Interviewer: The target is the arginine biosynthesis bifunctional protein ArgJ from Alphaproteobacteria.

Target sequence: MLNLAKQIVCDGEGAQKLIQVNVTGANSKKSAHKIGLAIANSPLVKTAIAGGDANWGRVVMAVGKSGEKANPDKISVCFGKTTIAEKGAVVEGYDEAPVTEHLQGREIHITVDVGLGNGKSTVWTCDLTHGYIEINADYRS

Starting minibinder: SFFRILINELKKVRKVREKIINRLKSERIRRIVRESTEPLFKRLDSIYNQFLKLGSYDAALMDRFEEALFRILLIHAAGEKAEQ

Co-folded model of the target and the binder:
Amino acid sequence: MLNLAKQIVCDGEGAQKLIQVNVTGANSKKSAHKIGLAIANSPLVKTAIAGGDANWGRVVMAVGKSGEKANPDKISVCFGKTTIAEKGAVVEGYDEAPVTEHLQGREIHITVDVGLGNGKSTVWTCDLTHGYIEINADYRS
Amino acid sequence: SFFRILINELKKVRKVREKIINRLKSERIRRIVRESTEPLFKRLDSIYNQFLKLGSYDAALMDRFEEALFRILLIHAAGEKAEQ
């Protein structure tokens, strides 16, 4: 059941947001999964989400770190239901309000289309939140 | 292009450093933040130039780029925390 899986993923100390990473268009399911893990494990993506920042550039950078075949000029990135970037560039005039509202929620959806094939995978992680920093700061005097 | 994504992120993080430094009240903390991040920005510039020489996407260079960026973000957060 997805709720139990969500609770286990967010069992990390200080986590505030669940992040669902949906990867489509990879060369294979295995490639989509590796790309999804690279995005999910990116501290830069996690800190952007924690700050409410729809930083698609960091998502593309994480795809690059995966070691999987990718062409940045074919990648599209969505936060929630809004496509922010496609073909390696920001979508001029995208509606920022739904993105801002989505990033304030507790469940964040990032969708990445690699643009190469039909491989799909979904990975879940939690953000690196102010809660994480506040818990560590409790060790200060 | 990919290079454009990297350079735009570098420019953003440099602007954020200046905003954070301008918000800090302690000159000592300002100096620590600037001195701690400057070698990391130099490392990022070096990695960017390596990307330009390669002319291609490289996972190992990207990992080193992300690591240096993340350390800058941590220093920024620590600087603001130290004033509280």

Designer: All structures and outcomes here are computed predictions, not binding measurements.

Interviewer: The first step gives the binder threonine in place of Ser56, phenylalanine in place of Tyr57, glutamate in place of Asp63 and methionine in place of Phe65. In the loop, Ser56 has no steady contact, while Tyr57 meets target Gly64, Ala70 and Pro72 and hydrogen-bonds to the Val60 backbone. On helix 3, Asp63 touches target Lys65, and Phe65 target Met61.

Designer: The set is computed to be favorable and becomes the working design. Phe57 gives up the hydrogen bond but adds packing against target Val60 and Ile75. Glu63 keeps the lysine contact, Met65 only grazes target Met61, and Thr56 stays free. A nonpolar ring plausibly suits this hydrophobic patch, though no single edit can take the credit.

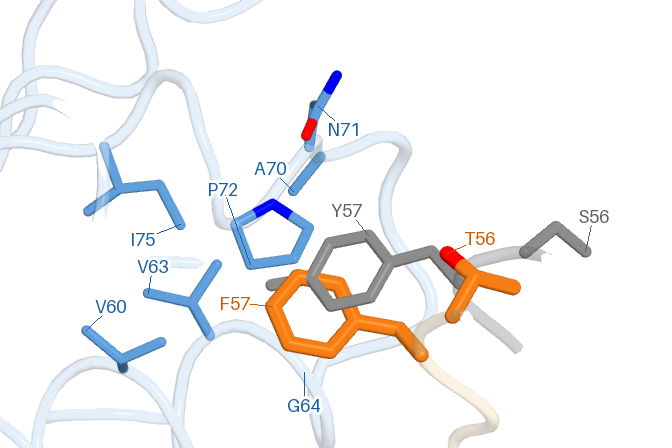
Phenylalanine in place of Tyr57 and threonine in place of Ser56 near target Val60, Pro72 and Ile75, with old side chains gray, new ones orange and target residues blue. Dashes in these pictures mark polar contacts in a single prediction; the text follows the consensus of the predictions, so the two can differ.

Interviewer: What about serine in place of Glu9 and tyrosine in place of Phe57? Glu9, on helix 1, hydrogen-bonds to target Asn55 and forms a salt bridge with Arg58; Phe57 covers that hydrophobic patch.

Designer: This is computed to be strongly unfavorable. No reliable pose emerges. Serine may be too short to reach glutamate's partners, but the edits cannot be separated.

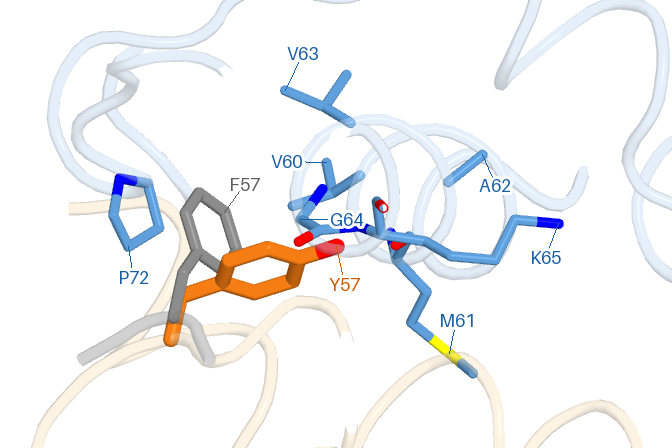
Tyrosine in place of Phe57, laid onto the earlier pose beside target Val60, Gly64 and Pro72.

Interviewer: Suppose tyrosine in place of Phe57 comes with threonine in place of Arg23, tyrosine in place of Arg71 and histidine in place of Lys81. Arg71 lies near the like-charged target Arg140; Arg23 and Lys81 lack steady contacts.

Designer: That too is computed to be strongly unfavorable. The binder shifts, Tyr57 lacks the contacts with target Val60 and Ile75, and Glu9 loses its bond to target Asn55. Of the other new residues, only His81 brushes the target, at Glu134. The shift may outweigh any relief of charge repulsion.

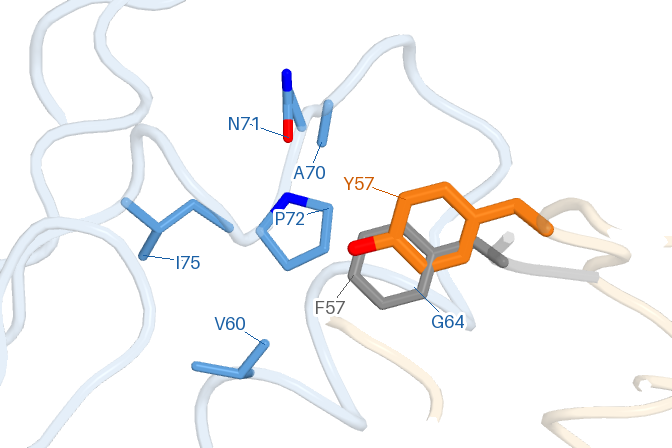
Tyrosine in place of Phe57, with target Gly64, Ala70 and Pro72.

Interviewer: And leucine in place of Phe57 on the same patch, with threonine in place of Ala78, a helix 3 residue without a steady partner?

Designer: The pair is computed to be unfavorable by a wide margin. The binder's placement becomes uncertain, so I can only infer that leucine substitutes poorly for a broad, flat ring.

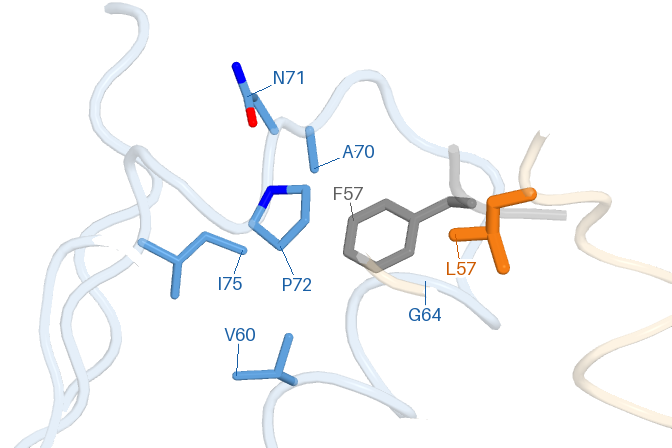
Leucine in place of Phe57, with target Val60, Pro72 and Ile75.

Interviewer: Next is tyrosine in place of both Arg23 and Glu66. Arg23 is off the interface. Glu66, on helix 3, hydrogen-bonds to target Ser42, touches Leu44 and pairs with the charge of Lys65.

Designer: Computed to be heavily unfavorable, this leaves no dependable pose. A bulky, neutral tyrosine cannot keep the salt bridge, which is a likely cause.

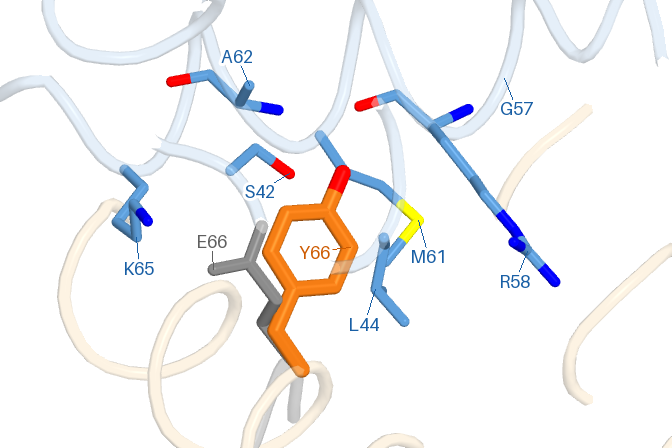
Tyrosine in place of Glu66, laid onto the earlier pose beside target Ser42, Leu44 and Lys65.

Interviewer: Near the binder's C-terminus, what about phenylalanine in place of Ile75 and isoleucine in place of Gln84? Neither original holds a target contact.

Designer: The step is computed to be unfavorable, so the working design still carries only the first set. Phe75 skims target Arg140, Ile84 finds no partner, and Glu66 adds target Pro43. These contacts don't explain the decline.

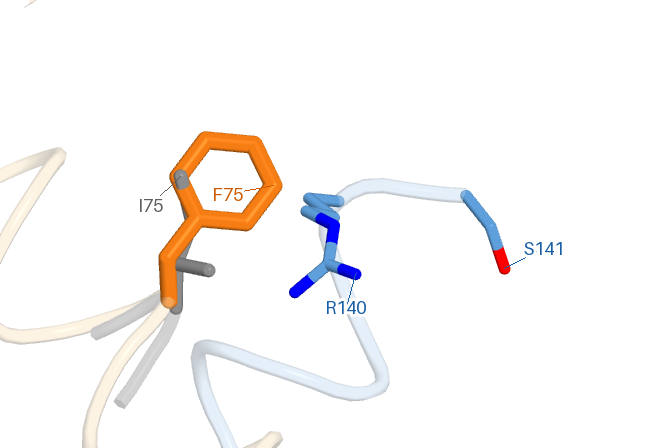
Phenylalanine in place of Ile75, near target Arg140 and Ser141.

Interviewer: On helix 1, take glutamine in place of Glu9 and alanine in place of Val16. Glu9 engages target Asn55 and Arg58, while Val16 has no steady contact.

Designer: Together they are computed to be favorable, and both are carried forward. Gln9 keeps the hydrogen bond to target Asn55 and trades the salt bridge for packing on Gly57 and Met61. Binder Leu69 also reaches that methionine, while Ala16 stays clear. The hydrogen bond and packing may matter more here than charge.

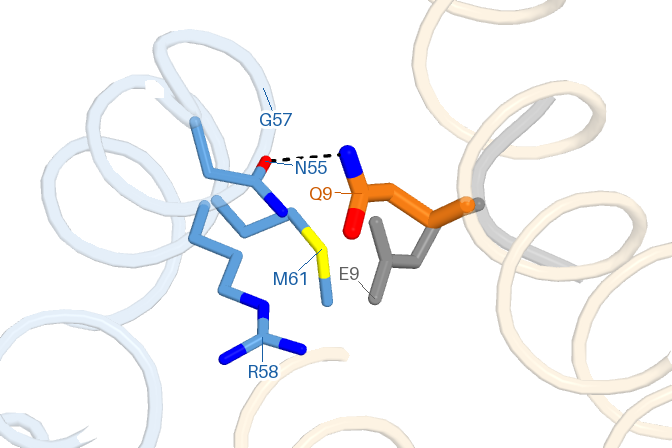
Glutamine in place of Glu9, with target Asn55, Gly57, Arg58 and Met61.

Interviewer: Now come arginine in place of Ser1, glutamate in place of Lys12, serine in place of Phe57 and glutamine in place of Ala59. Ser1 shares a backbone hydrogen bond with target Gly88, and Phe57 fills its patch. Lys12 grazes target Asn55, and Ala59 target Gly64, Lys65 and Gly67.

Designer: The combination is computed to be strongly unfavorable. The pose moves, Ser57 loses the patch and Arg1 only brushes target Asn71 and Pro72. Glu12 still grazes the asparagine. Gln59 gains a hydrogen bond to the target Lys65 backbone, apparently too little to replace the ring.

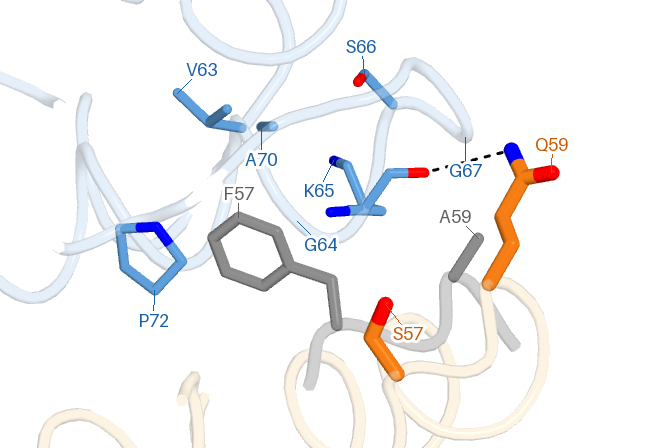
Serine in place of Phe57 and glutamine in place of Ala59, with target Gly64, Lys65 and Pro72.

Interviewer: How about leucine in place of Phe3, which has no steady contact, and glutamine in place of Glu63, which rests against target Lys65?

Designer: This step is computed to be favorable, and both edits join the working design. Gln63 still touches the lysine and Leu3 has no partner, so the contacts leave the gain unexplained.

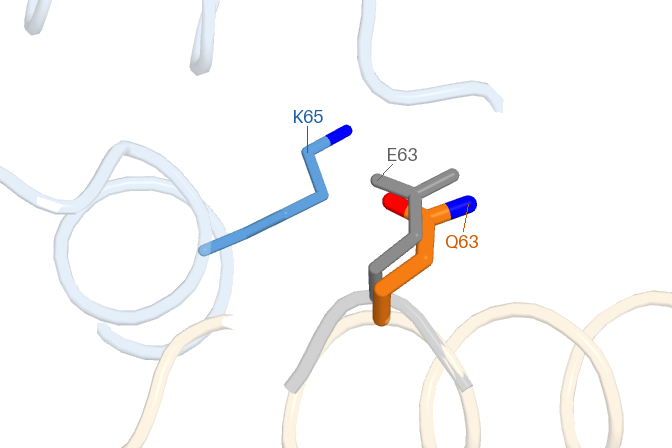
Glutamine in place of Glu63, beside target Lys65.

Interviewer: Consider phenylalanine in place of Glu66 and alanine in place of Phe70. Glu66 bonds with target Ser42 and Lys65; Phe70, a helical turn along, covers target Pro43, Leu44 and Leu128.

Designer: The result is computed to be sharply unfavorable. The binder has no trustworthy placement, perhaps because neighboring polar and hydrophobic anchors vanish together.

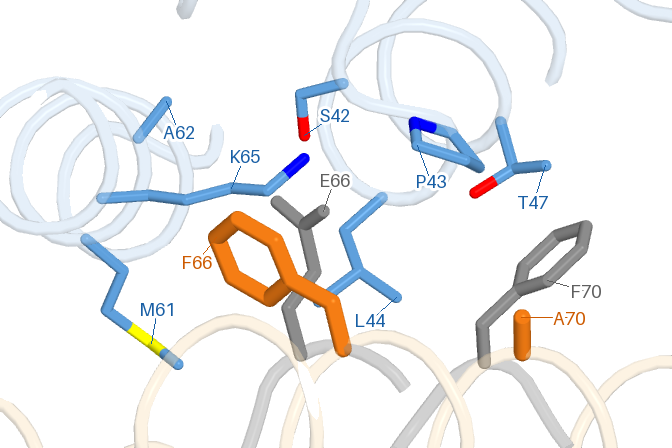
Phenylalanine in place of Glu66 and alanine in place of Phe70, with target Ser42, Pro43, Leu44 and Lys65.

Interviewer: And arginine in place of that same Phe70, with alanine in place of Lys81, which now touches target Glu134?

Designer: Those are computed to be unfavorable. Arg70 retains only target Pro43, and Ala81 makes no steady contact. A charged side chain probably suits the target's leucines poorly, though losing Lys81 could contribute.

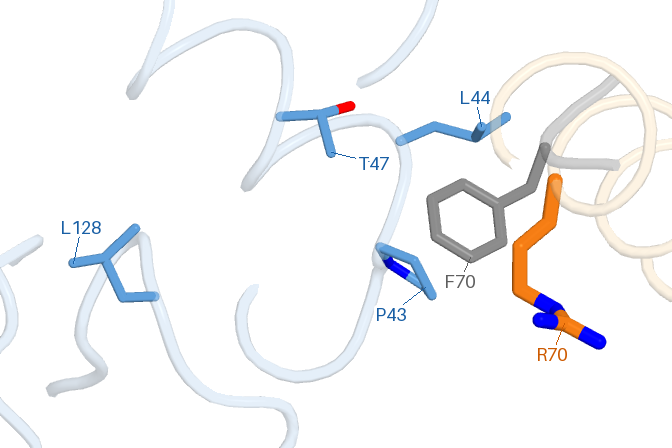
Arginine in place of Phe70, with target Pro43, Leu44 and Leu128.

Interviewer: Another step combines phenylalanine in place of Leu6, alanine in place of Lys12, leucine in place of Phe57 and aspartate in place of Glu66. Leu6 sits on target Met61 and Lys12 grazes target Asn55. Phe57's patch now includes target Val63, and Glu66 holds its serine and lysine partners.

Designer: It is computed to be strongly unfavorable. In a shifted pose, Phe6 and Leu57 hardly reach the target, Ala12 loses touch, and binder Phe2 moves onto the patch. Asp66 keeps the salt bridge but loses target Ser42. Shorter side chains at 57 and 66 may both be costly.

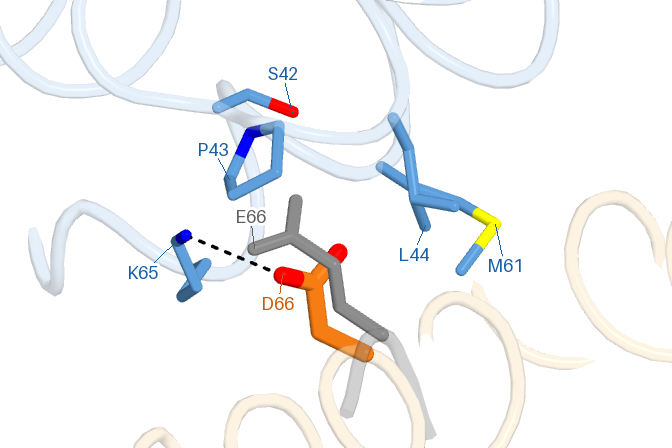
Aspartate in place of Glu66, with target Ser42, Leu44 and Lys65.

Interviewer: What of tyrosine in place of Phe57 on that patch, with aspartate in place of Gln63, which touches target Lys65?

Designer: This is computed to be roughly neutral, and the working design stays. Tyr57 covers most of the patch and hydrogen-bonds to the target Val60 backbone, Asp63 keeps the lysine contact, and Phe2 gains a backbone hydrogen bond to target Asp73. Either ring seems acceptable, so the earlier tyrosine losses may reflect the accompanying edits.

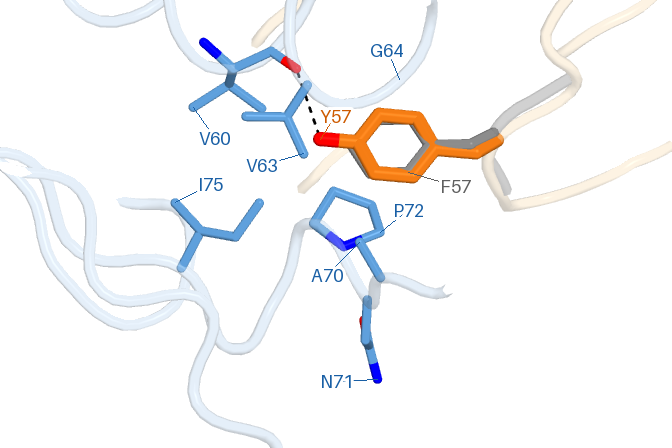
Tyrosine in place of Phe57, with target Val60, Val63, Pro72 and Ile75.

Interviewer: Then there are isoleucine in place of Leu6, leucine in place of Arg28, asparagine in place of Gln63 and lysine in place of Leu73. Leu6 and Gln63 meet target Met61 and Lys65, respectively. Arg28, on helix 2, is free, and Leu73 skims target Leu44, Thr47 and Arg58.

Designer: The group is computed to be highly unfavorable. Ile6 keeps its contact, Leu28 stays free, Asn63 hydrogen-bonds to target Lys65 and Lys73 meets target Thr47. However, the binder shifts and Phe57 leaves target Val60, Ala70 and Pro72, which probably outweighs those gains.

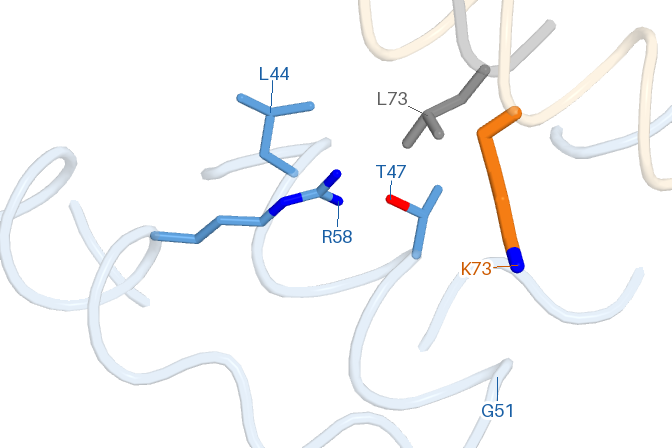
Lysine in place of Leu73, with target Leu44, Thr47 and Arg58.

Interviewer: What happens with glycine in place of Ser1 and serine in place of Met62? Ser1 now brushes target Asp73 and Gly88; Met62, on helix 3, lies across target Met61, Gly64 and Lys65.

Designer: They are computed to be strongly unfavorable. Gly1 keeps the same light contacts, but Ser62 reaches only target Lys65. Losing methionine's long nonpolar chain is the likelier cause.

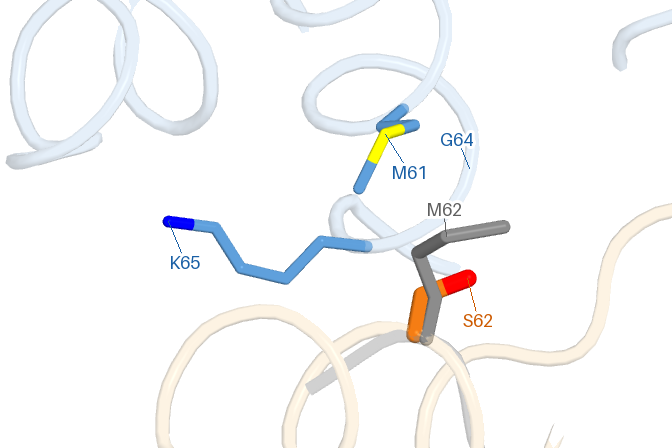
Serine in place of Met62, with target Met61, Gly64 and Lys65.

Interviewer: And histidine in place of Lys12, which grazes target Asn55, plus glutamine in place of Glu66, the partner of target Ser42 and Lys65?

Designer: That pair is computed to be unfavorable. Gln66 still touches target Leu44 and Lys65, but without the hydrogen bond or salt bridge. His12 has no steady contact, and Phe70 loses target Leu128. Since glutamine is about glutamate's size, charge appears important at 66.

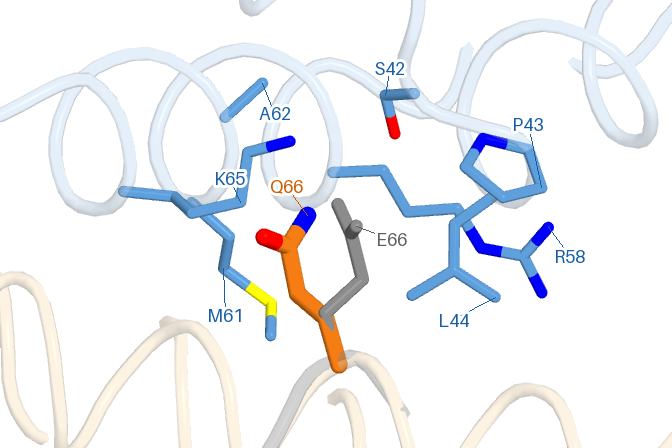
Glutamine in place of Glu66, with target Ser42, Leu44 and Lys65.

Interviewer: Take tyrosine in place of Phe2, which rests on target Pro72, and valine in place of Gln9, which hydrogen-bonds to target Asn55.

Designer: The effect is computed to be strongly unfavorable. Both positions keep their packing, but valine cannot make that bond. The pose shifts, drawing Phe57 off target Val60, Ala70 and Pro72. The bond may help keep the binder aligned.

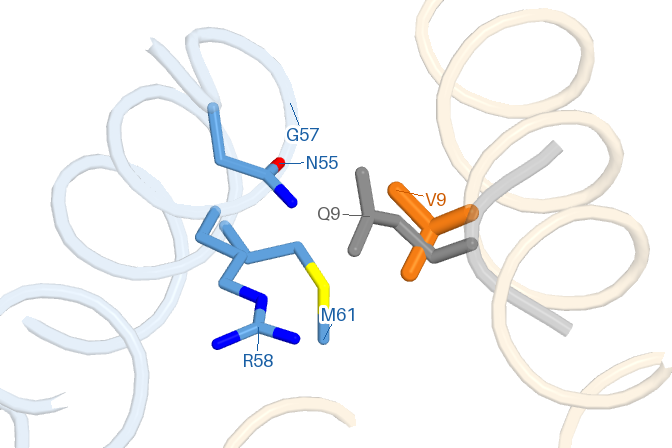
Valine in place of Gln9, with target Asn55, Gly57 and Met61.

Interviewer: Along helix 3, what about tyrosine in place of Ala59, isoleucine in place of Met65, tryptophan in place of Phe70 and valine in place of Ala82? Ala59 grazes the target around Gly64, Met65 now rests on target Met61, Phe70 covers target Pro43, Leu44 and Leu128, and Ala82 is free.

Designer: These are computed to be heavily unfavorable. No convincing pose remains. Larger or branched side chains may crowd the interface, but no one edit can be blamed.

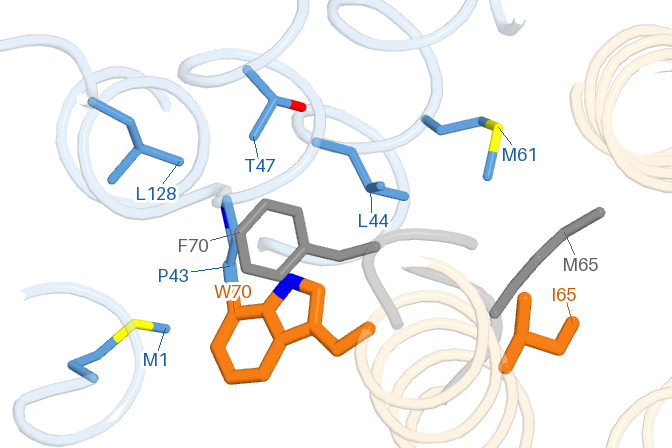
Tryptophan in place of Phe70 and isoleucine in place of Met65, with target Pro43, Leu44, Met61 and Leu128.

Interviewer: Which design comes out best overall?

Designer: The working design carrying Leu3, Gln9, Ala16, Thr56, Phe57, Gln63 and Met65. It is computed to be far more favorable than the start, with a confidently predicted interface.

Final sequence: SFLRILINQLKKVRKAREKIINRLKSERIRRIVRESTEPLFKRLDSIYNQFLKLGTFDAALMQRMEEALFRILLIHAAGEKAEQ

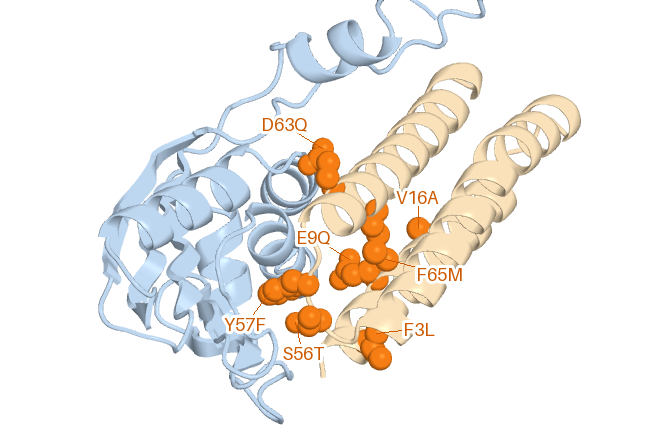
The whole final complex, with the target pale blue, the binder pale orange and side chains that differ from the start as orange spheres.

Interviewer: What does this target want from a binder?

Designer: The predictions favor an aromatic ring at binder position 57, phenylalanine or in some settings tyrosine, over target Val60, Ala70, Pro72 and Ile75. They favor nonpolar side chains around target Met61, supplied by binder Leu6, Met62, Met65 and Leu69, and phenylalanine at 70 against target Pro43, Leu44 and Leu128. The preferred polar anchors are glutamate at 66, reaching target Ser42 and Lys65, and glutamine at 9, reaching target Asn55.

Because the edits come in groups, individual preferences remain inferences. With that caution, the predictions argue against leucine or serine at 57, serine at 62, short side chains at 9, replacing Glu66 or Phe70, and gaining contacts elsewhere at the price of pulling Phe57 off its patch.